Substitutions in a minibinder against an ECF subfamily sigma-24 factor

A tyrosine, flanked in sequence by an arginine and an isoleucine, stands out on a helical surface of the target, an ECF subfamily RNA polymerase sigma-24 factor from Chloroflexota.

The target sequence is: MIRRAQQSDPQALSAIYERYAPDIYRYIYFRVNDHELARDLQSDVFVRMLEGIDRYEDRGWSISSWLYRIAHDRMVDVLRRRERMPMISLDMWVEQIEDPRENDIDVSAQRAGLERALSQINPIQAQVLRLRYIYDLSIAETARQMGRSEGSIKSLQYRAQQSLGRVLEQMDREAAQRGEGFSFA

The starting minibinder, of 67 residues, is: SFEELKELWKKVKSAHDELREVQEELAAAEADDEDAEDLKEEIEDLEEIIDPLMPPFIDAVAIDLAQ

Predicted structure:
């Protein structure tokens, strides 16, 4: 399939798009929370894929990893120009993009749920969690974005992780008292 | 899914609890102590355990809370 796509076979190119476009959209939308921007960035990813597929080499990097790299770089460029989002590192090519997802779950509802939990945490600590683990910034990049030392970011990160754990345990305890199925224990 | 979230949380919590203990030991140690350097290395090792667990944990939390 990829070899045929490298030869500009329309069916192979369409199959790659159909396979990965929904995943790319969800990746971007979870991060930007903007339907129109996410659609625009998704389209730009696949335009860039068409421009570069003939140079793609499978050197231990899957095509999905390459598509996510394009998505990350394009998302960061657009959001930095608009000043809506922090820098994201080149290290963002992590294999989690291959994980199965439930098609019934609204990505907007997923992000909103996470943000409700984060709203119960010190805002600076919550921001460290977003930059480090949602936007996949390094310690150094997070420090630059927040105007803090790397040591300060490590301290905030540790406290943020503990605070998030306590919030989730409290939410689990409350759900158990009401007989709901949500549980962390 | 739900069991996977519980397993991820257990791993994250266990590593956090251990990290807290080591950080408390480091705070009690003298700055130029050889034990302090060993504790700093152990902290880095625990951070390397925690960091790759956090993205899938955050994803699992987001999925679970959406329901």
């Amino acid at each position: 399939m990829i070899r045929r796509a490298q030869q500009s076979d329309p069916q192979a190119l369409s199959a790659i798009y159909e396979r990965y476009a929904p995943d790319i959209y969800r990746y971007i939308y979870f991060r930007v929370n903007d339907h129109e921007l996410a659609r625009d960035l998704q389209s730009d990813v696949f335009v860039r894929m068409l421009e570069g597929i003939d140079r793609y080499e499978d050197r231990g990097w899957s095509i999905s990893s390459w598509l996510y790299r394009i998505a990350h770089d394009r998302m960061v460029d657009v959001l930095r120009r608009r000043e809506r989002m922090p820098m994201i590192s080149l290290d963002m090519w992590v294999e989690q993009i291959e994980d199965p997802r439930e098609n019934d779950i609204d990505v907007s509802a997923q992000r909103a749920g996470l943000e409700r939990a984060l709203s119960q945490i010190n805002p600076i600590q919550a921001q460290v969690l977003r930059l480090r683990y949602i936007y996949d910034l390094s310690i150094a990049e997070t420090a630059r974005q927040m105007g803090r030392s790397e040591g300060s970011i490590k301290s905030l990160q540790y406290r943020a992780q503990q605070s998030l754990g306590r919030v989730l345990e409290q939410m689990d305890r409350e759900a158990a008292q009401r007989g709901e199925g949500f549980s962390f224990a | 899914s739900f069991e996977e979230l519980k397993e991820l949380w257990k791993k994250v919590k266990s590593a956090h609890d251990e990290l807290r203990e080591v950080q408390e030991e480091l705070a009690a140690a003298e700055a130029d102590d050889e034990d302090a350097e060993d504790l700093k290395e152990e902290i880095e090792d625990l951070e390397e355990i925690i960091d790759p667990l956090m993205p899938p944990f955050i994803d699992a939390v987001a999925i679970d809370l959406a329901q």

All structures and changes in binding described here are computed, not measured at the bench. Each step makes substitutions in the running best, initially the starting design, and is judged against it.

Step 1 makes Glu47Leu/Asp51Val in the binder's second helix. Neither acid has assignable contacts, since the starting design cannot be placed reliably on the target. Predicted binding is reduced. The variant's placement is also uncertain, so contacts offer no explanation.

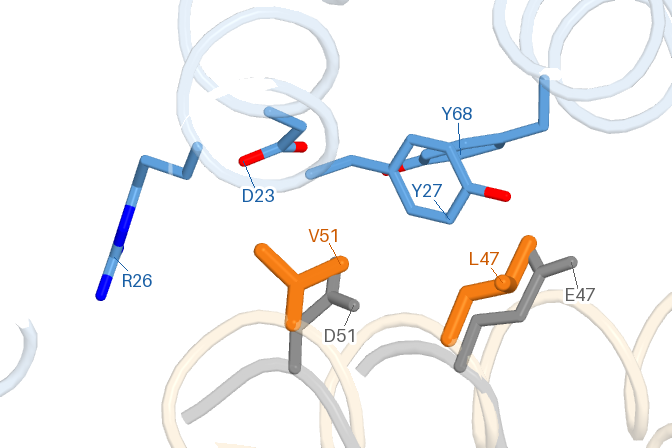
Glu47Leu/Asp51Val near target Asp23, Arg26, Tyr27 and Tyr68, with the old binder laid onto the new pose, old side chains gray, new ones orange and target residues blue. Each close-up shows one of several predicted models, with close polar atoms joined by dashes; a bond that most other predictions lack is treated as absent in the text.

Step 2 tries Leu19Gly/Leu65Ile, one substitution in each helix, again at positions without known partners. The modelled interaction gets weaker, and no dependable binding mode emerges. Glycine may destabilize the first helix, but its effect is not isolated.

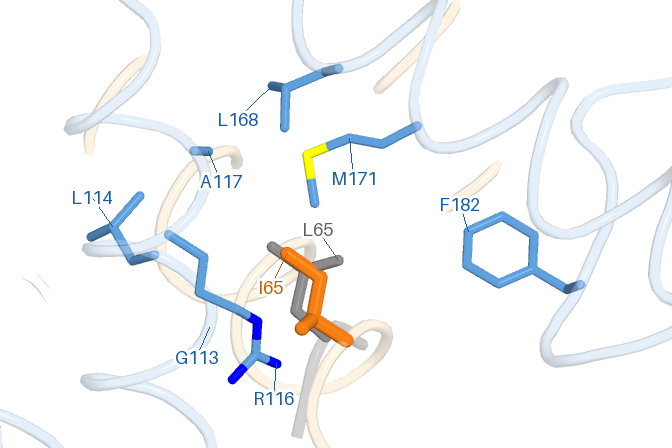
Leu65Ile with target Gly113, Leu114, Arg116, Ala117 and Met171.

Step 3 makes Ile58Leu/Ala62Gly, a turn apart on the second helix, where the old residues likewise have no assignable contacts. The variant is a far better predicted binder and becomes the running best. It takes up a defined position, with Leu58 against target Leu114 and Gly62 grazing target Ala109, Gln110, Gly113 and Leu114. Leucine branches farther from the backbone than isoleucine and may fit this hydrophobic surface better, although the two substitutions are not separated here.

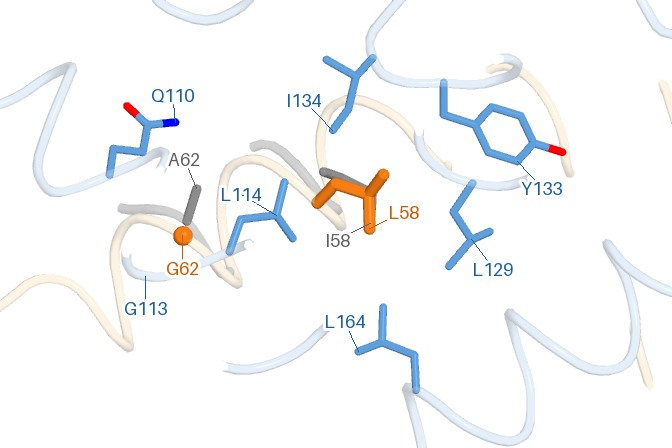
Ile58Leu/Ala62Gly with target Gln110, Gly113, Leu114, Tyr133 and Leu164.

Step 4 introduces Gly62Ala/Leu65Asn. Gly62 has the light contacts just described, while Leu65 lies against target Gly113, Ala117 and Met171 and hydrogen-bonds through its backbone to target Arg116. The predicted effect is negative. Ala62 meets target Gln110 and Leu114, and Asn65 keeps the backbone bond but packs against target Gly113 alone. Elsewhere, binder Ala66 gains packing with target Gln110, and binder Asp51 loses packing with target Tyr133. A polar amide is probably a poor replacement for leucine on this nonpolar patch.

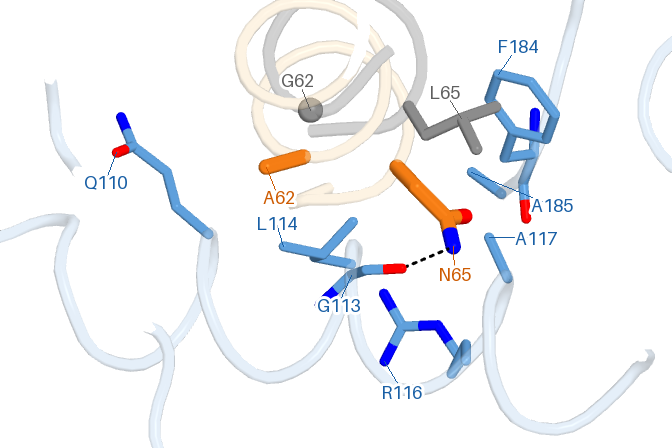
Gly62Ala/Leu65Asn with target Gln110, Gly113, Leu114, Arg116 and Ala117.

Step 5 makes Lys40Glu/Phe57Leu in the second helix. Lys40 has no lasting contact with the target, whereas Phe57 rests on target Leu164 and Leu168. Predicted binding is improved, and both substitutions are carried forward. Glu40 also lacks a partner, Leu57 retains target Leu168, and binder Trp9 now reaches that leucine too. A smaller hydrophobic side chain may let both helices settle around it, though a contribution from the charge reversal cannot be excluded.

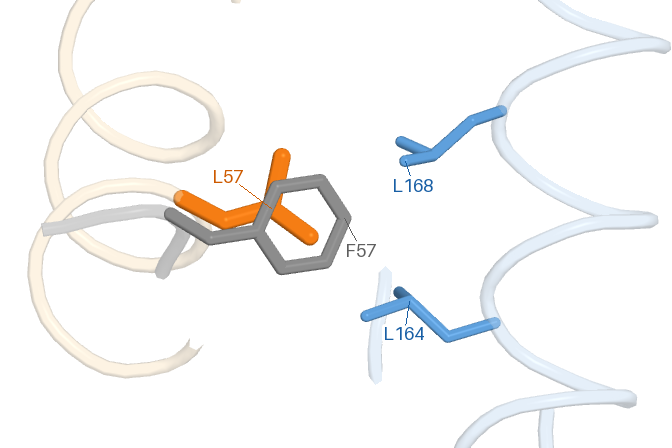
Phe57Leu with target Leu164 and Leu168.

Step 6 tries Glu3Asp/Asp59Ser. Glu3, in the first helix, has no regular partner, and the backbone of Asp59 hydrogen-bonds to target Gln110. Predicted binding is essentially unchanged, and the running best stands. Asp3 remains free, while Ser59 keeps the backbone bond and adds a further hydrogen bond to the same glutamine. Binder Trp9 and Asp64 gain packing with target Phe184 and Met171, respectively, but binder Val61 loses it with target Leu168. These changes may offset each other.

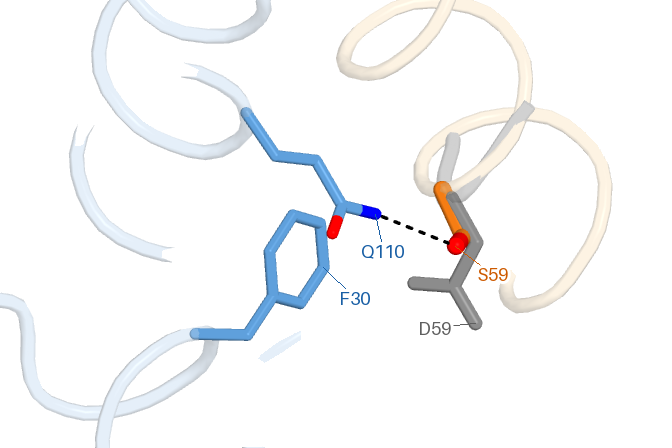
Asp59Ser with target Phe30 and Gln110.

Step 7 introduces Phe2Met/Leu57Glu. Phe2, at the start of the first helix, brushes target Asp172, and Leu57 sits against target Leu168. The modelled interaction gets much weaker, and the binder can no longer be placed reliably. The likelier cause is Glu57, because burying a carboxylate against a leucine strips away its water without supplying a polar partner.

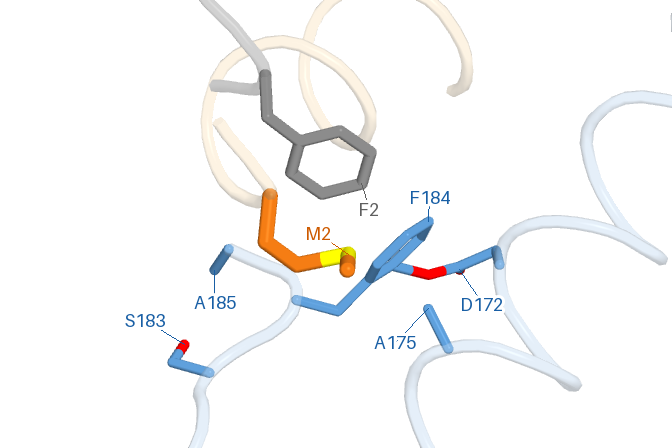
Phe2Met with target Asp172, Ala175 and Phe184, the variant laid onto the earlier design's pose.

Step 8 makes Leu5Val/Asp64Tyr. Leu5, in the first helix, has no consistent target contact, and Asp64, late in the second, only skims target Met171. The predicted effect is positive, making this the running best. Val5 meets target Leu168, while Tyr64 lies against target Met171 and hydrogen-bonds to target Arg178. Binder Phe2 and Lys6 also gain packing with target Met171 and Asp172, respectively. Tyrosine plausibly suits this spot by offering a ring to the methionine and a hydroxyl to the arginine, but either substitution could supply the gain.

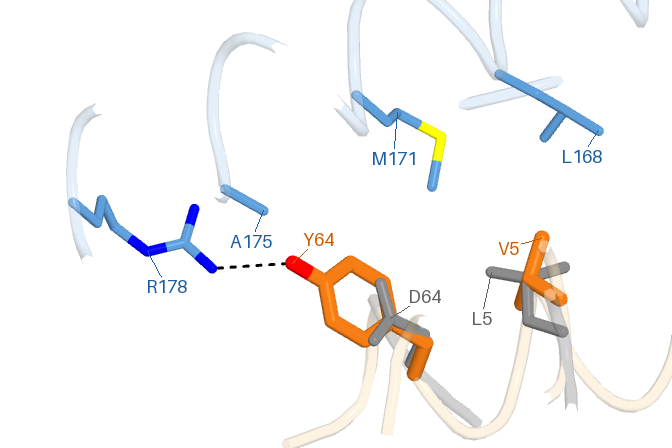
Leu5Val/Asp64Tyr with target Leu168, Met171, Ala175 and Arg178.

Step 9 tries Ile50Val/Leu57Val in the second helix, where Ile50 grazes target Gln161 and Leu57 rests on target Leu168. The result is a far poorer predicted binder. Val50 keeps its light contact, but Val57 scarcely reaches target Leu164 and Leu168. Binder His16 loses its hydrogen bond to the backbone of target Tyr158 and its packing with target Gln162, and binder Asp51 no longer packs against target Tyr133. New contacts, including binder Pro52 with target Trp61 and binder Pro56 with target Tyr68, suggest a shifted pose. Valine at position 57 may be too short to hold the earlier arrangement.

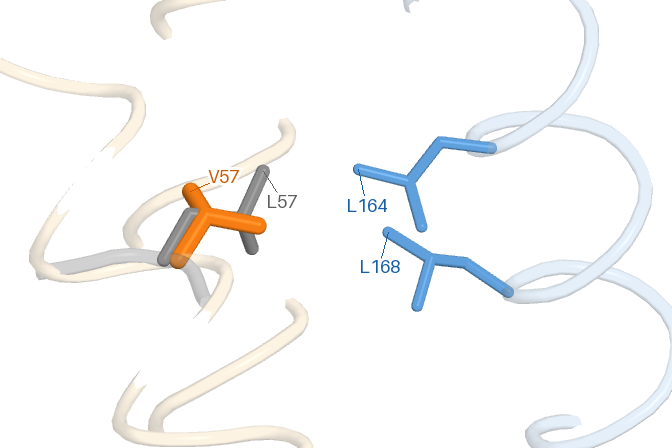
Leu57Val with target Leu164 and Leu168, the old binder laid onto the new pose.

Step 10 introduces Phe2Met/Pro55Thr. Phe2 now lies against target Met171 and Asp172, and Pro55, in the second helix, against target Tyr133. The predicted effect is neutral, and neither substitution is kept. Met2 has the same partners as the phenylalanine, and Thr55 hydrogen-bonds to the backbone of target Tyr133, perhaps compensating for the proline's lost packing.

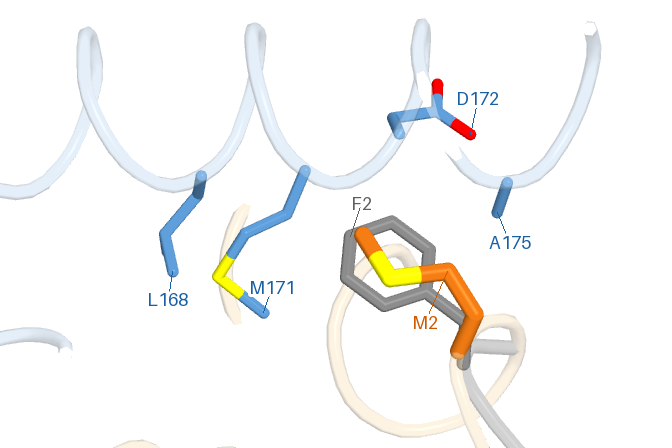
Phe2Met with target Leu168, Met171, Asp172 and Ala175.

Step 11 makes His16Phe/Leu58Trp. His16, in the first helix, nestles among target Tyr158, Gln161 and Gln162 and hydrogen-bonds to the tyrosine's backbone, while Leu58 contacts target Leu114. Predicted binding is greatly reduced, leaving no trustworthy pose. The phenylalanine side chain cannot form that hydrogen bond, and tryptophan may be too bulky for the leucine's place. Either or both could be responsible.

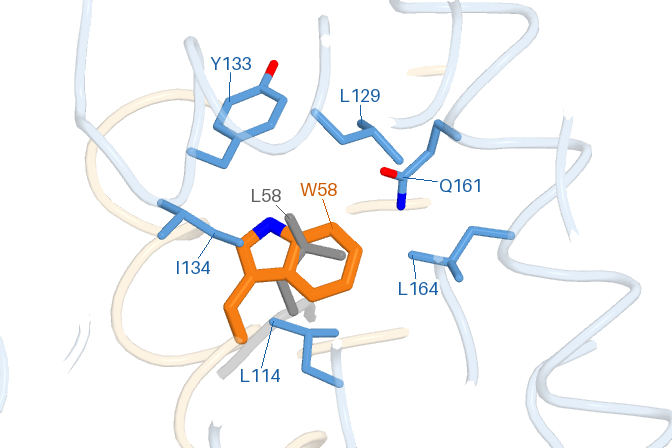
Leu58Trp with target Leu114, Leu129, Tyr133, Ile134 and Leu164.

Step 12 tries Trp9Met/Arg20Ser in the first helix. Trp9 covers target Gly165 and Leu168, and Arg20 just reaches target Tyr158. The modelled interaction gets weaker. Ser20 both packs against and hydrogen-bonds to that tyrosine, but Met9 retains only target Leu168, against which binder Leu57 no longer packs. A glycine leaves a shallow space on a helix surface, and the broad indole ring probably fills it better than methionine does.

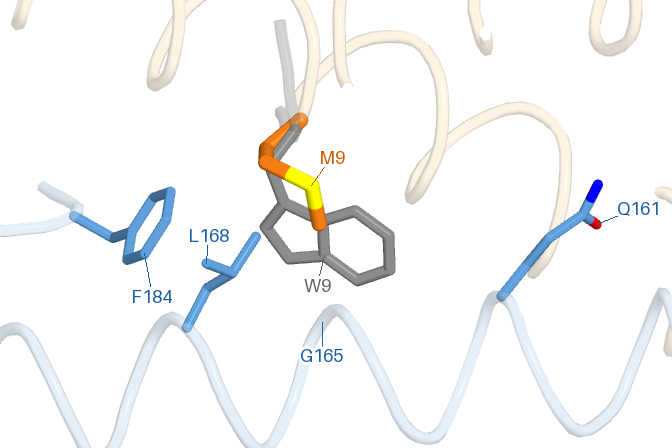
Trp9Met with target Gln161, Gly165, Leu168 and Phe184.

Step 13 introduces Phe2Ile/Lys13Val, also in the first helix. Phe2 spans target Met171 and Asp172, and Lys13 lightly touches target Glu169. This variant is a poorer predicted binder. Ile2 keeps only the methionine, Val13 finds no steady partner, and binder His16 loses its hydrogen bond and its packing with target Gln162. Binder Val61 and Ile63 gain packing with target Met171 and Arg26, respectively. Both new residues are shorter and beta-branched, which may alter how the helix sits.

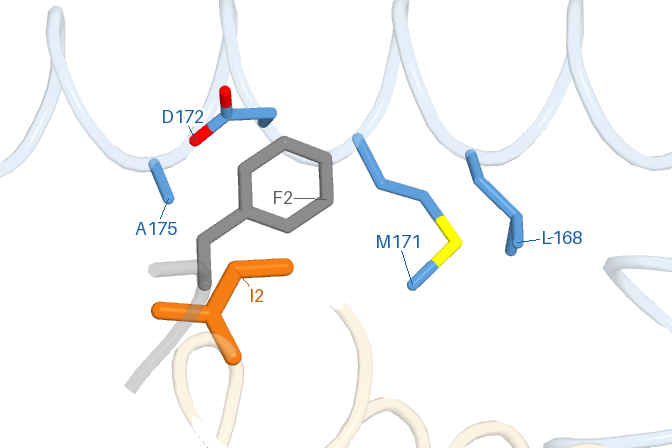
Phe2Ile with target Leu168, Met171, Asp172 and Ala175.

Step 14 makes Leu19Asn/Leu58Gln, replacing leucines that rest on target Tyr158 and Leu114, respectively. The predicted effect is strongly negative, and the binder's position becomes uncertain. Polar amides presumably cannot stand in for these hydrophobic contacts, although the share of each substitution is unknown.

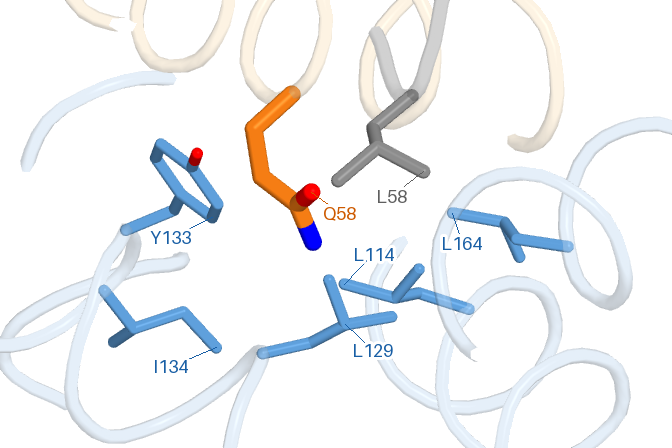
Leu58Gln with target Leu114, Leu129, Tyr133, Ile134 and Leu164.

Step 15 tries Pro55Asp/Val61Ala in the second helix. Pro55 lies against target Tyr133, and Val61 skims target Leu114, Ala117, Leu168 and Met171. The modelled interaction gets far weaker. Asp55 forms a salt bridge with target Arg31 but comes close to the like charge of target Asp136. Ala61 packs against target Leu168, binder Leu58 reaches target Tyr133, and the binder's Asp59 backbone bonds to target Gln110, while binder His16 loses its hydrogen bond. Charge repulsion and the loss of nonpolar bulk may outweigh the new contacts.

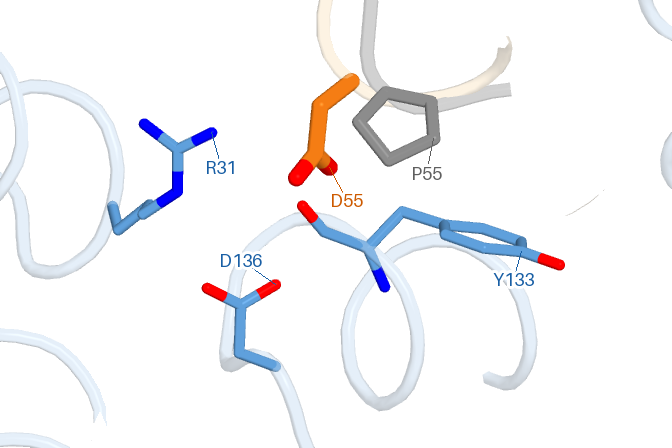
Pro55Asp with target Arg31, Tyr133 and Asp136.

Step 16 introduces His16Phe/Leu58His, replacing the histidine bonded to the backbone of target Tyr158 and the leucine against target Leu114. Predicted binding is sharply reduced, and no reliable placement remains. An imidazole may be too polar for position 58, but, as in step 11, its effect cannot be separated from that of His16Phe.

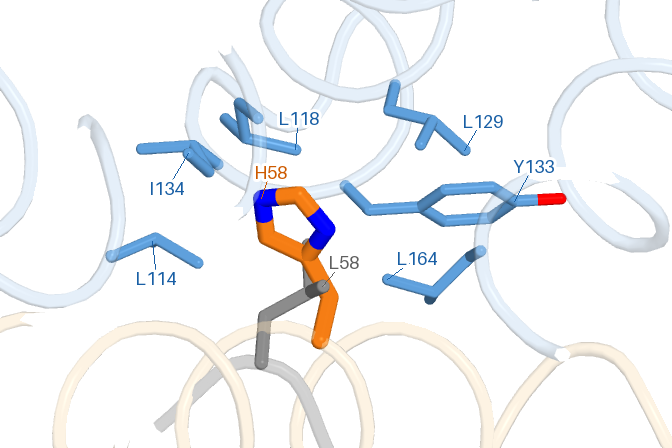
Leu58His with target Leu114, Leu118, Leu129 and Tyr133, the variant laid onto the earlier design's pose.

Step 17 makes Phe2Met/Gly62Ala. Phe2 rests on target Met171 and Asp172, and Gly62 brushes target Gln110 and Leu114. Predicted binding is about the same, so the running best is retained. Met2 preserves the phenylalanine's contacts, and Ala62 packs more fully against the glycine's neighbours. Binder Leu58 adds packing with target Tyr133 and Leu164, and binder Val61 with target Met171. The apparent tolerance of alanine suggests that Ile58Leu matters more in step 3, and Leu65Asn in step 4, although the backgrounds differ.

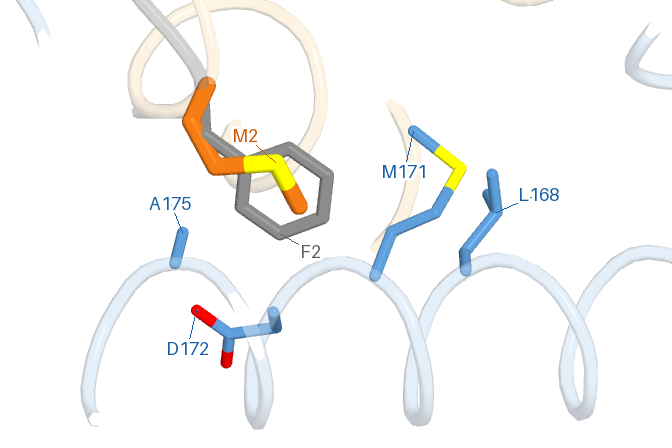
Phe2Met with target Leu168, Met171, Asp172 and Ala175, the old binder laid onto the new pose.

The best design overall is that of step 8, carrying Leu5Val/Lys40Glu/Phe57Leu/Ile58Leu/Ala62Gly/Asp64Tyr. It is a far better predicted binder than the start, with a confidently modelled interface.

Its sequence is: SFEEVKELWKKVKSAHDELREVQEELAAAEADDEDAEDLEEEIEDLEEIIDPLMPPLLDAVGIYLAQ

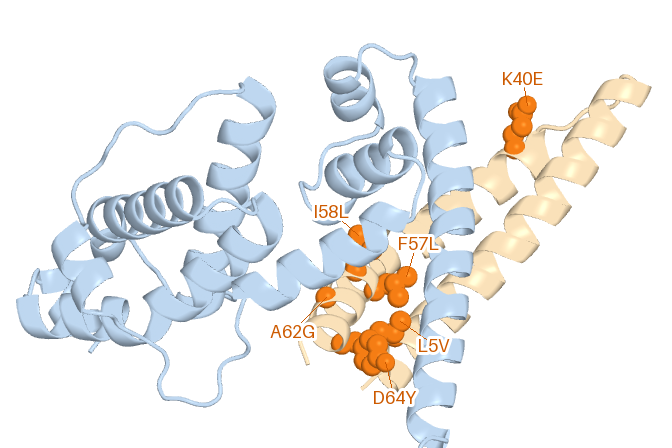
The final complex, with the target pale blue, the binder pale orange and side chains that differ from the start as orange spheres.

For this target, the predictions favor two helices presenting a hydrophobic face to target Leu114, Leu168 and Met171, though paired substitutions make each positional preference an inference. At the centre, leucine fares best among the residues tried at binder positions 57 and 58. Around them, binder Val5 meets target Leu168, the broad ring of binder Trp9 covers target Gly165, and binder Tyr64 and Leu65 lie against target Met171, with the tyrosine also bonding to target Arg178. Binder position 2 accepts phenylalanine or methionine, position 55 proline or threonine, and position 62 glycine or alanine.

The favored design also keeps binder His16 and Leu19 against target Tyr158, binder Asp51 and Met54 against target Tyr133, and salt bridges from binder Asp51 to target Arg132 and binder Lys6 to target Asp172. In the binder, the predictions argue against a negative charge or a shorter side chain at 57, polar or very bulky residues at 58, an acid at 55, amides in place of the leucines at 19 and 65, and giving up the hydrogen bond at 16.